Engineer: The binder is a nanobody, numbered sequentially along its chain, and the target is a HigA family addiction module antidote protein from Mycobacteriales.

Target: MATSGTREPIHPGFVLRTEFLEPLGITAYALGRAIGVDLRRVYAIVKEERTISVDTGLRLSRALGVDQMYWINLQARYDAQVAAEELTDELNSIECLIAK

Starting design: QVQLVESGGGLVQAGGSLRLSCAASGIEFSGALMAWYRQDPGKQRALVARITSAGYTEYDDSVKGRFTISRDNAKNTVHLQMNSLKPEDTAVYYCNAYVFMTQQEYWGQGTQVTVSS

Predicted starting complex, target first:
């Protein structure tokens, strides 16, 4: 399993826009219609301004032919990376309770 | 197994050029976001340039116009052409791959670039 090297977190909206919608010629409008999600929410995700909820992630996975956990995992990794950077000192102060 | 191997680093005078190369094996290269990061002593790695599987590029502002990222999907390589080098460009440069379909991220071992004044 790979771990992120940290730096530039990859927002799921970046992946959606640059690796799916743009290469396939799918507009945000067409995507919103296909998955039953409000167009403003789709635009906000594509602009990297909004998270992908579990519900939206499942709909995206179905529409784009990827594993049902694809968008959910991508969002979770992004959120964890952002949070870890903000919490670095606090996390470093936590003593591991598991002796090895 | 997955390997990213950087080459092309070295010592160069300010104003000079270097071409970094990264050879990838063991991954679906044509479906990967490829990137170059740099690491200054005591700092976290910072994005320098990235190139999507579709060929779209993004650059850190400090290198725009001087550096060019490119990829050769037939040879599974990504390159960073570094022109008009400055002493501030001195760092260890790392190749990074993010494979979209597996959501796996990989790092190379790094190559030193040193720019003398």
């Amino acid at each position: 399993m790979a771990t992120s090297g940290t730096r530039e977190p990859i927002h799921p909206g970046f992946v959606l826009r640059t690796e799916f919608l743009e290469p396939l010629g799918i507009t945000a409008y067409a995507l919103g219609r296909a998955i039953g999600v409000d167009l403003r929410r789709v635009y906000a995700i594509v602009k990297e301004e909004r998270t992908i909820s579990v519900d939206t992630g499942l709909r995206l996975s179905r529409a784009l032919g990827v594993d049902q956990m694809y968008w959910i995992n991508l969002q979770a990794r992004y959120d964890a990376q952002v949070a870890a950077e903000e919490l670095t000192d606090e996390l470093n102060s936590i003593e591991c309770l598991i002796a090895k | 197994q997955v390997q990213l191997v950087e080459s092309g680093g070295g010592l160069v005078q300010a104003g000079g050029s270097l071409r970094l190369s990264c050879a990838a094996s063991g991954i679906e290269f044509s479906g990967a976001l490829m990137a170059w990061y740099r690491q200054d002593p005591g700092k976290q790695r910072a994005l320098v340039a990235r190139i999507t599987s579709a060929g779209y590029t993004e650059y850190d502002d400090s290198v725009k116009g001087r550096f060019t990222i490119s990829r050769d999907n037939a040879k599974n390589t990504v390159h960073l052409q570094m022109n008009s080098l400055k002493p501030e460009d001195t760092a260890v440069y790392y190749c990074n791959a993010y494979v979209f379909m597996t959501q796996q991220e990989y790092w190379g071992q790094g190559t030193q670039v040193t720019v003398s004044s």

How does it sit?

Analyst: It has no reliable placement on the target. All structures and outcomes here are computed, not measured, and real binding may differ.

Engineer: The first trial is Phe100Leu/Gln103Asn in CDR3, where neither residue has known contacts. Is predicted affinity enhanced over the start?

Analyst: No, diminished. The nanobody remains unplaced, so contacts cannot explain why.

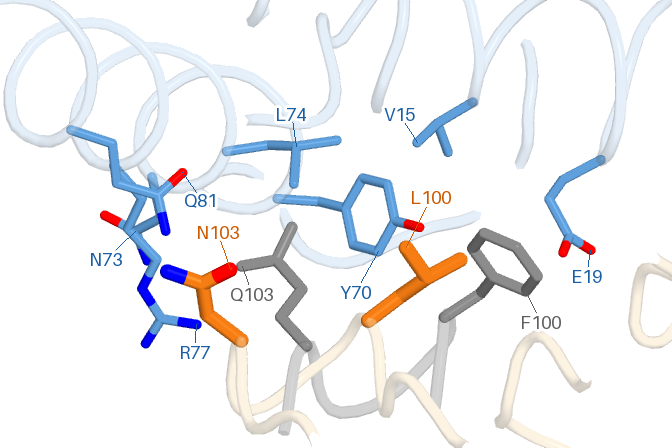
Phe100Leu/Gln103Asn with target Glu19, Tyr70 and Leu74, showing old side chains in gray, new ones in orange and the target in blue. Here and below, any dashes link polar atoms that lie close in one sampled model; the text follows the consensus of the predictions, so the two can differ.

Engineer: What happens to binding with Tyr56Leu/Gln103Asn, which includes an equally unplaced CDR2 residue?

Analyst: Predicted binding decreases, again without a settled pose. Both trials share Gln103Asn, but neither isolates it.

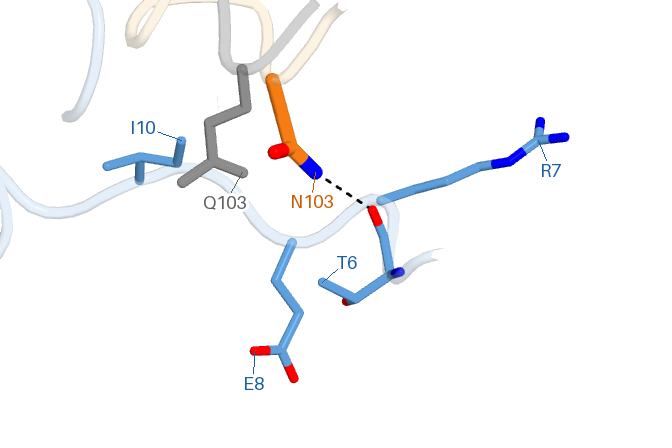
Gln103Asn with target Thr6, Arg7, Glu8 and Ile10, the old binder laid onto the new pose.

Engineer: How does Ser53Thr/Phe100Val, in CDR2 and CDR3, change binding? Neither has defined partners yet.

Analyst: It greatly boosts predicted binding, and a confident pose appears. Thr53 packs against target Glu19 and makes two hydrogen bonds to it, one involving backbone. Val100 rests on target Glu19 and Phe20, with a backbone hydrogen bond to Tyr70. Compact valine may fit where a ring could not, though the edits came together. This becomes the parent sequence, the best so far, on which later trials build.

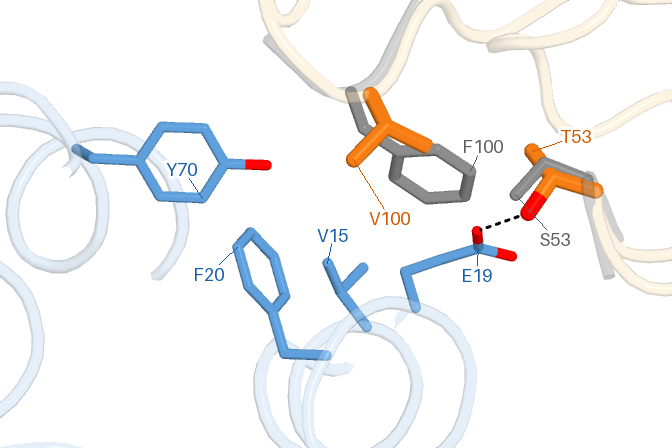
Ser53Thr/Phe100Val with target Val15, Glu19, Phe20 and Tyr70.

Engineer: Beside Val100, Met101 only grazes target Phe20, Val66 and Tyr70. Does Val100Tyr/Met101Leu enhance affinity?

Analyst: No, predicted affinity is sharply diminished and the pose is lost. A ring at 100 may crowd the site, but Leu101 could contribute.

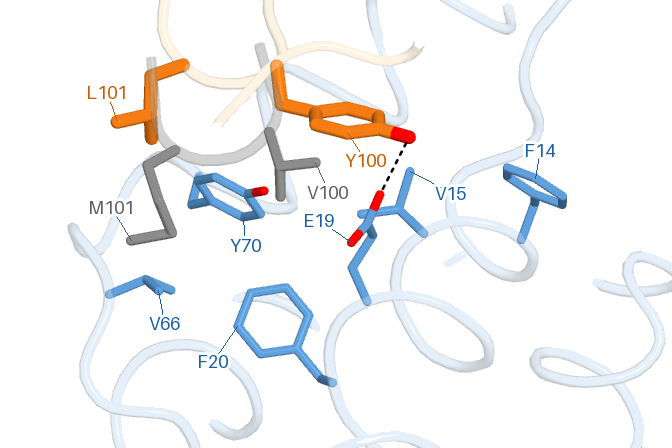
Val100Tyr/Met101Leu with target Glu19, Phe20, Val66 and Tyr70.

Engineer: What happens with Thr53Asn/Met101Ile, changing the residue bonded to target Glu19 and that lightly engaged methionine?

Analyst: Predicted binding decreases steeply, leaving no dependable pose. Asparagine may not reproduce the hydroxyl's bonding geometry, or branching at 101 may disturb CDR3.

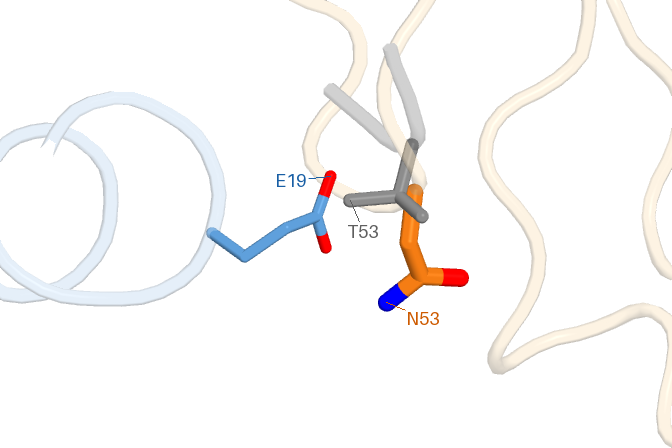
Thr53Asn with target Glu19.

Engineer: Arg50 in CDR2 lies against target Phe14, while Gln103 packs on target Tyr70 and hydrogen-bonds to its backbone. What does Arg50Gly/Gln103Phe do?

Analyst: It erodes predicted binding. Phe103 reaches target Tyr70, Asn73, Leu74 and Arg77 but loses the hydrogen bond, and Gly50 holds nothing steadily. The pose shifts, and framework residues 44, 45 and 47 lose contacts with the target's N-terminal loop. New contacts, including binder Asn96 with target Arg7, apparently fail to compensate.

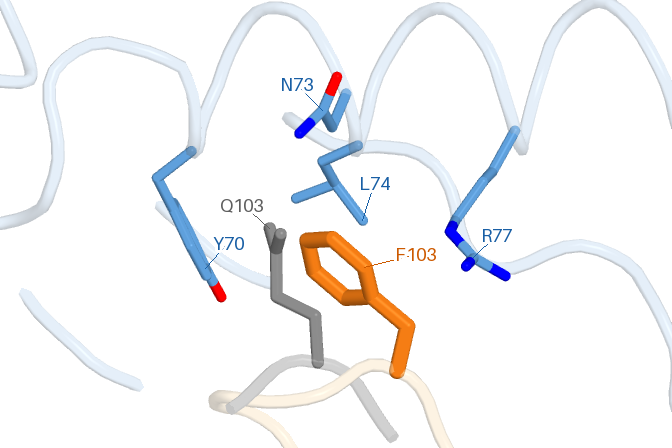
Gln103Phe with target Tyr70, Asn73, Leu74 and Arg77.

Engineer: Leu33 in CDR1 touches target Glu19, and Glu105 in CDR3 forms a salt bridge with target Arg77. Does Leu33Tyr/Glu105Arg enhance affinity?

Analyst: No, it is predicted to be greatly diminished. Tyr33 hydrogen-bonds to Glu19, but Arg105 puts positive charge beside Arg77, probably causing repulsion. The binder shifts, losing Thr53's backbone bond and some framework contacts.

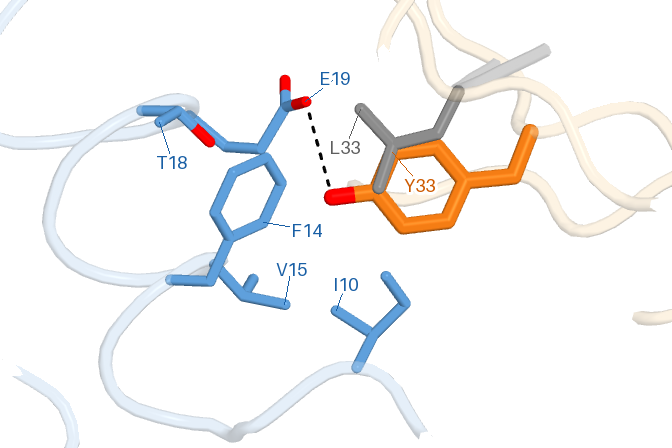
Leu33Tyr with target Ile10, Phe14 and Glu19.

Engineer: What happens with Leu33Ile/Tyr98Thr? Leu33 meets target Glu19, and Tyr98 in CDR3 rests on target Ile10.

Analyst: Predicted binding decreases heavily, and the placement becomes uncertain. Threonine may be too small to replace the ring, though either edit could be responsible.

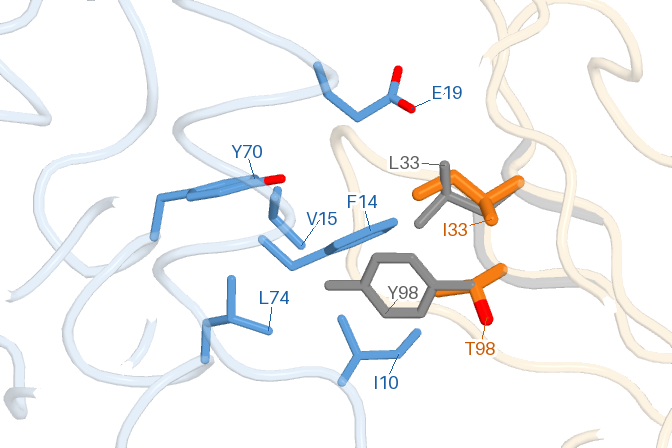
Leu33Ile/Tyr98Thr laid onto the earlier pose, with target Ile10, Phe14, Glu19 and Leu74.

Engineer: In CDR2, Thr52 packs against target Phe14 and Glu58 just brushes it. How does Thr52Arg/Glu58Ile change binding?

Analyst: It severely erodes predicted binding, with no trustworthy pose. Arginine may be too long for threonine's space, but its effect is not separated from Ile58's.

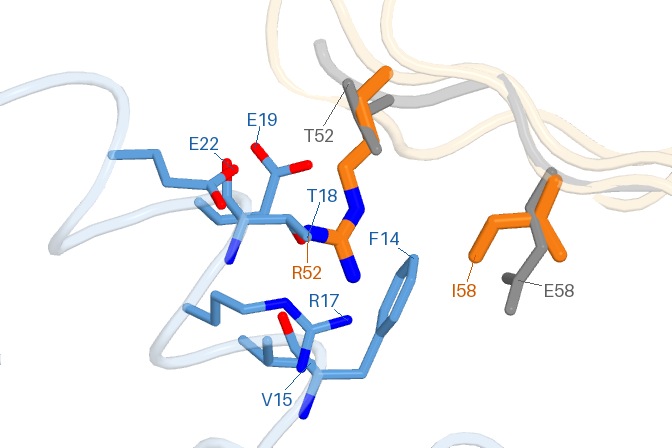
Thr52Arg/Glu58Ile laid onto the earlier pose, with target Phe14, Thr18 and Glu19.

Engineer: Does Tyr98Val alone, replacing the ring on target Ile10, enhance affinity?

Analyst: No, predicted affinity is much diminished and the pose disappears. As with threonine, a short branched side chain probably leaves this hydrophobic patch unfilled.

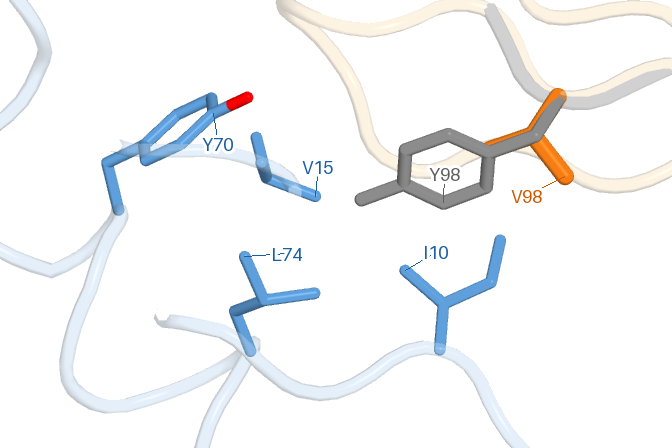
Tyr98Val laid onto the earlier pose, with target Ile10, Val15, Tyr70 and Leu74.

Engineer: What happens with Leu33Ile/Tyr56Thr? Leu33 contacts target Glu19, while Tyr56 has no lasting partner.

Analyst: Predicted binding increases, and both edits enter the parent sequence. Ile33 keeps Glu19 and adds target Ile10 and Phe14, while Thr56 stays unengaged. Isoleucine's shape plausibly suits that surface, although an indirect benefit from Thr56 remains possible.

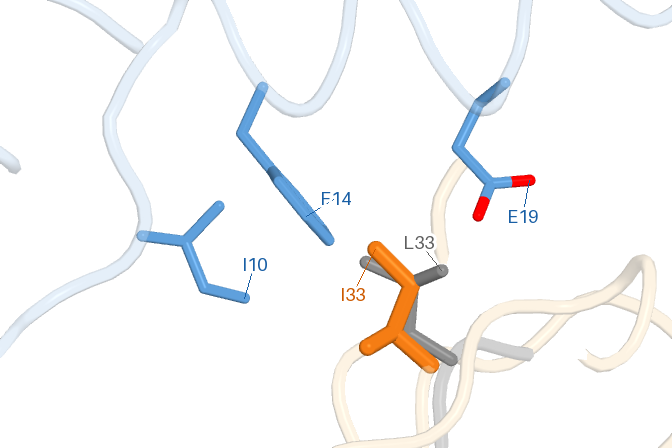
Leu33Ile with target Ile10, Phe14 and Glu19.

Engineer: Thr52 now touches target Phe14 and Thr18, and Val100 meets target Glu19 and Tyr70. How does Thr52Asn/Val100Ala change binding?

Analyst: It erodes predicted binding drastically, and no stable placement survives. Both edits remove a beta-branched side chain, so either could loosen the packing.

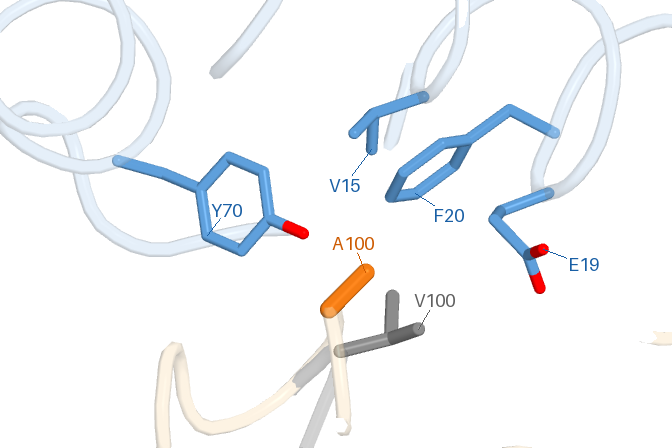
Val100Ala with target Val15, Glu19, Phe20 and Tyr70.

Engineer: Does Thr52Ile alone, at that contact with target Phe14 and Thr18, enhance affinity?

Analyst: No, it is strongly diminished in the prediction. Ile52 keeps both partners, but binder Ile33 loses target Ile10 and Phe14. The extra bulk may displace neighboring packing, or the missing hydroxyl may matter.

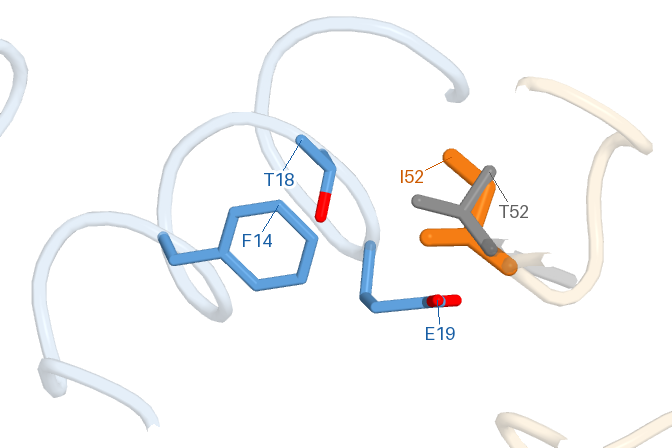
Thr52Ile with target Phe14, Thr18 and Glu19.

Engineer: Tyr98 now lies against target Ile10 and Arg77. What happens with Tyr98Phe?

Analyst: Predicted binding increases, so Phe98 joins the parent sequence. It keeps both contacts and adds target Leu74. Binder Gln103 also gains Leu74, and Glu105 hydrogen-bonds to target Gln81. Dropping the hydroxyl probably lets the ring settle into nonpolar surroundings while keeping the bulk that valine and threonine lack.

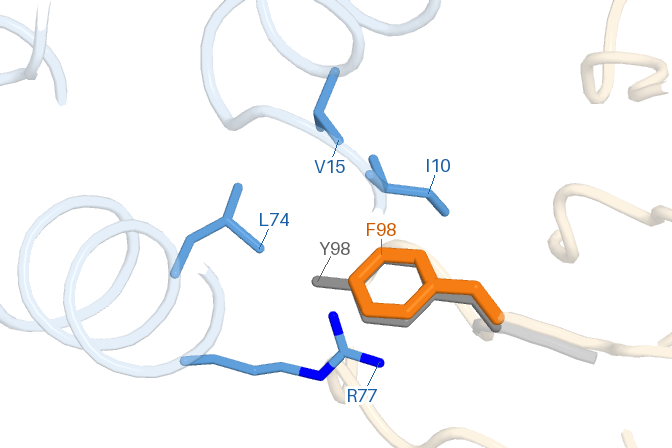
Tyr98Phe with target Ile10, Val15, Leu74 and Arg77.

Engineer: Ile33 and Arg50 both pack on target Ile10 and Phe14. Ile33 also meets Glu19, and Arg50 hydrogen-bonds to the target's Glu8 backbone. What does Ile33Leu/Arg50Tyr do?

Analyst: It erodes predicted binding by a large margin. Leu33 loses Glu19, and Tyr50 retains only Phe14. Binder Thr52 loses Phe14 and Gln44 loses target Glu85, though Val100 gains Phe20. Tyrosine likely cannot copy arginine's flexible reach to the loop, but the leucine may also cost something.

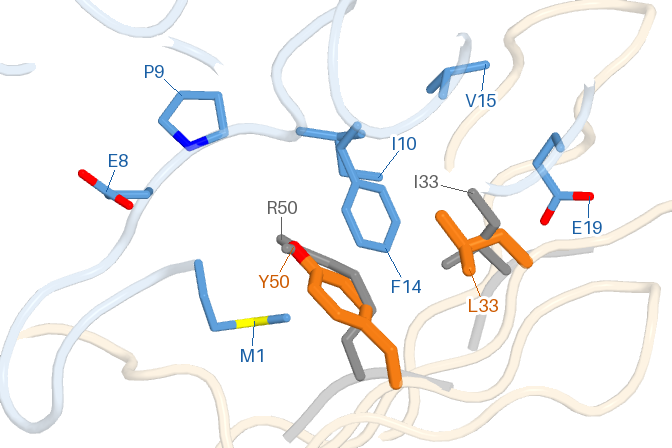
Ile33Leu/Arg50Tyr with target Glu8, Ile10, Phe14 and Glu19.

Engineer: Does Arg50Gly/Glu105Ser enhance affinity? It replaces that same arginine and the glutamate paired with target Arg77 and Gln81.

Analyst: No, predicted affinity is far lower. Neither new residue keeps a steady contact, and the pose shifts. Ile33 loses target Ile10 and Phe98 loses Arg77, although Gln103 gains a hydrogen bond to Arg77. The two long, charged side chains probably anchor different parts of the site.

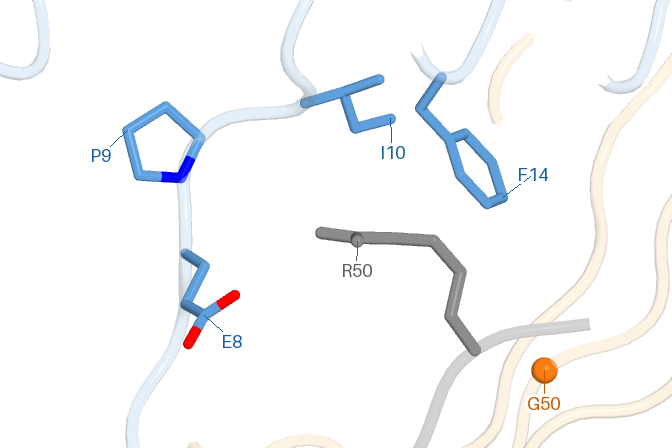
Arg50Gly with target Glu8, Pro9, Ile10 and Phe14.

Engineer: Thr53 both packs against target Glu19 and bonds to it. What happens with Thr53Ser?

Analyst: Predicted binding stays put, and the parent sequence keeps threonine. Serine loses the packing but preserves both hydrogen bonds, so the methyl seems dispensable. That hints that Phe100Val drove the earlier paired gain, although the background has since changed.

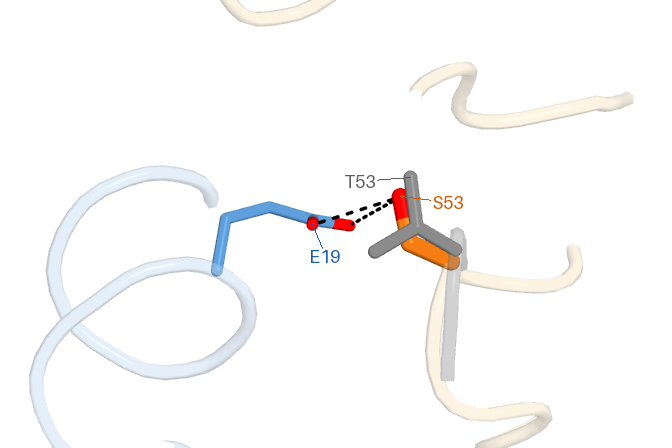
Thr53Ser with target Glu19.

Engineer: Which design comes out best overall?

Analyst: The one carrying Leu33Ile/Ser53Thr/Tyr56Thr/Tyr98Phe/Phe100Val. It has a confident interface and is predicted to bind far better than the start.

Final design: QVQLVESGGGLVQAGGSLRLSCAASGIEFSGAIMAWYRQDPGKQRALVARITTAGTTEYDDSVKGRFTISRDNAKNTVHLQMNSLKPEDTAVYYCNAFVVMTQQEYWGQGTQVTVSS

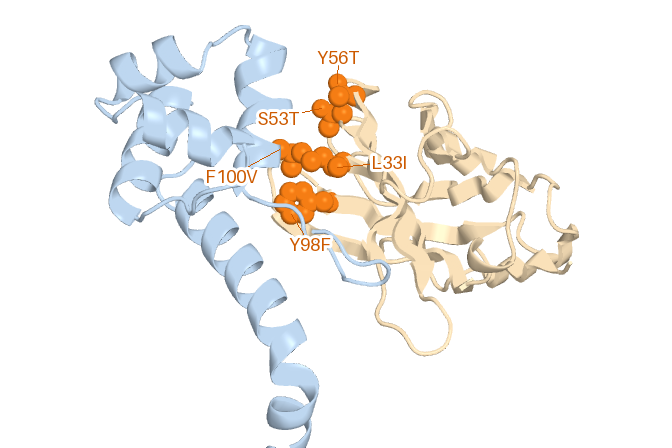
The whole final complex, with the target pale blue, the binder pale orange and side chains that differ from the start as orange spheres.

Engineer: What does this target want from a binder?

Analyst: The predictions favor closely fitted packing around the target's loop residue Ile10 and its helical Phe14 and Leu74, supplied by isoleucine at binder position 33 and phenylalanine at 98. They favor compact valine at 100, threonine at 52, and serine or threonine at 53 to bond with target Glu19.

Polar contacts surround that core. Binder Arg50 reaches the target's Glu8 backbone, Gln103 its Tyr70 backbone, and Glu105 its Arg77 and Gln81. Framework Tyr37 and residues 45 to 47 hold the target's N-terminal loop, although binder Asp60 sits near the like-charged Glu8.

The predictions argue most directly against shrinking the ring at 98 or putting isoleucine at 52. Paired edits also warn against rings at 100, replacing Arg50, and removing or reversing the negative charge facing target Arg77.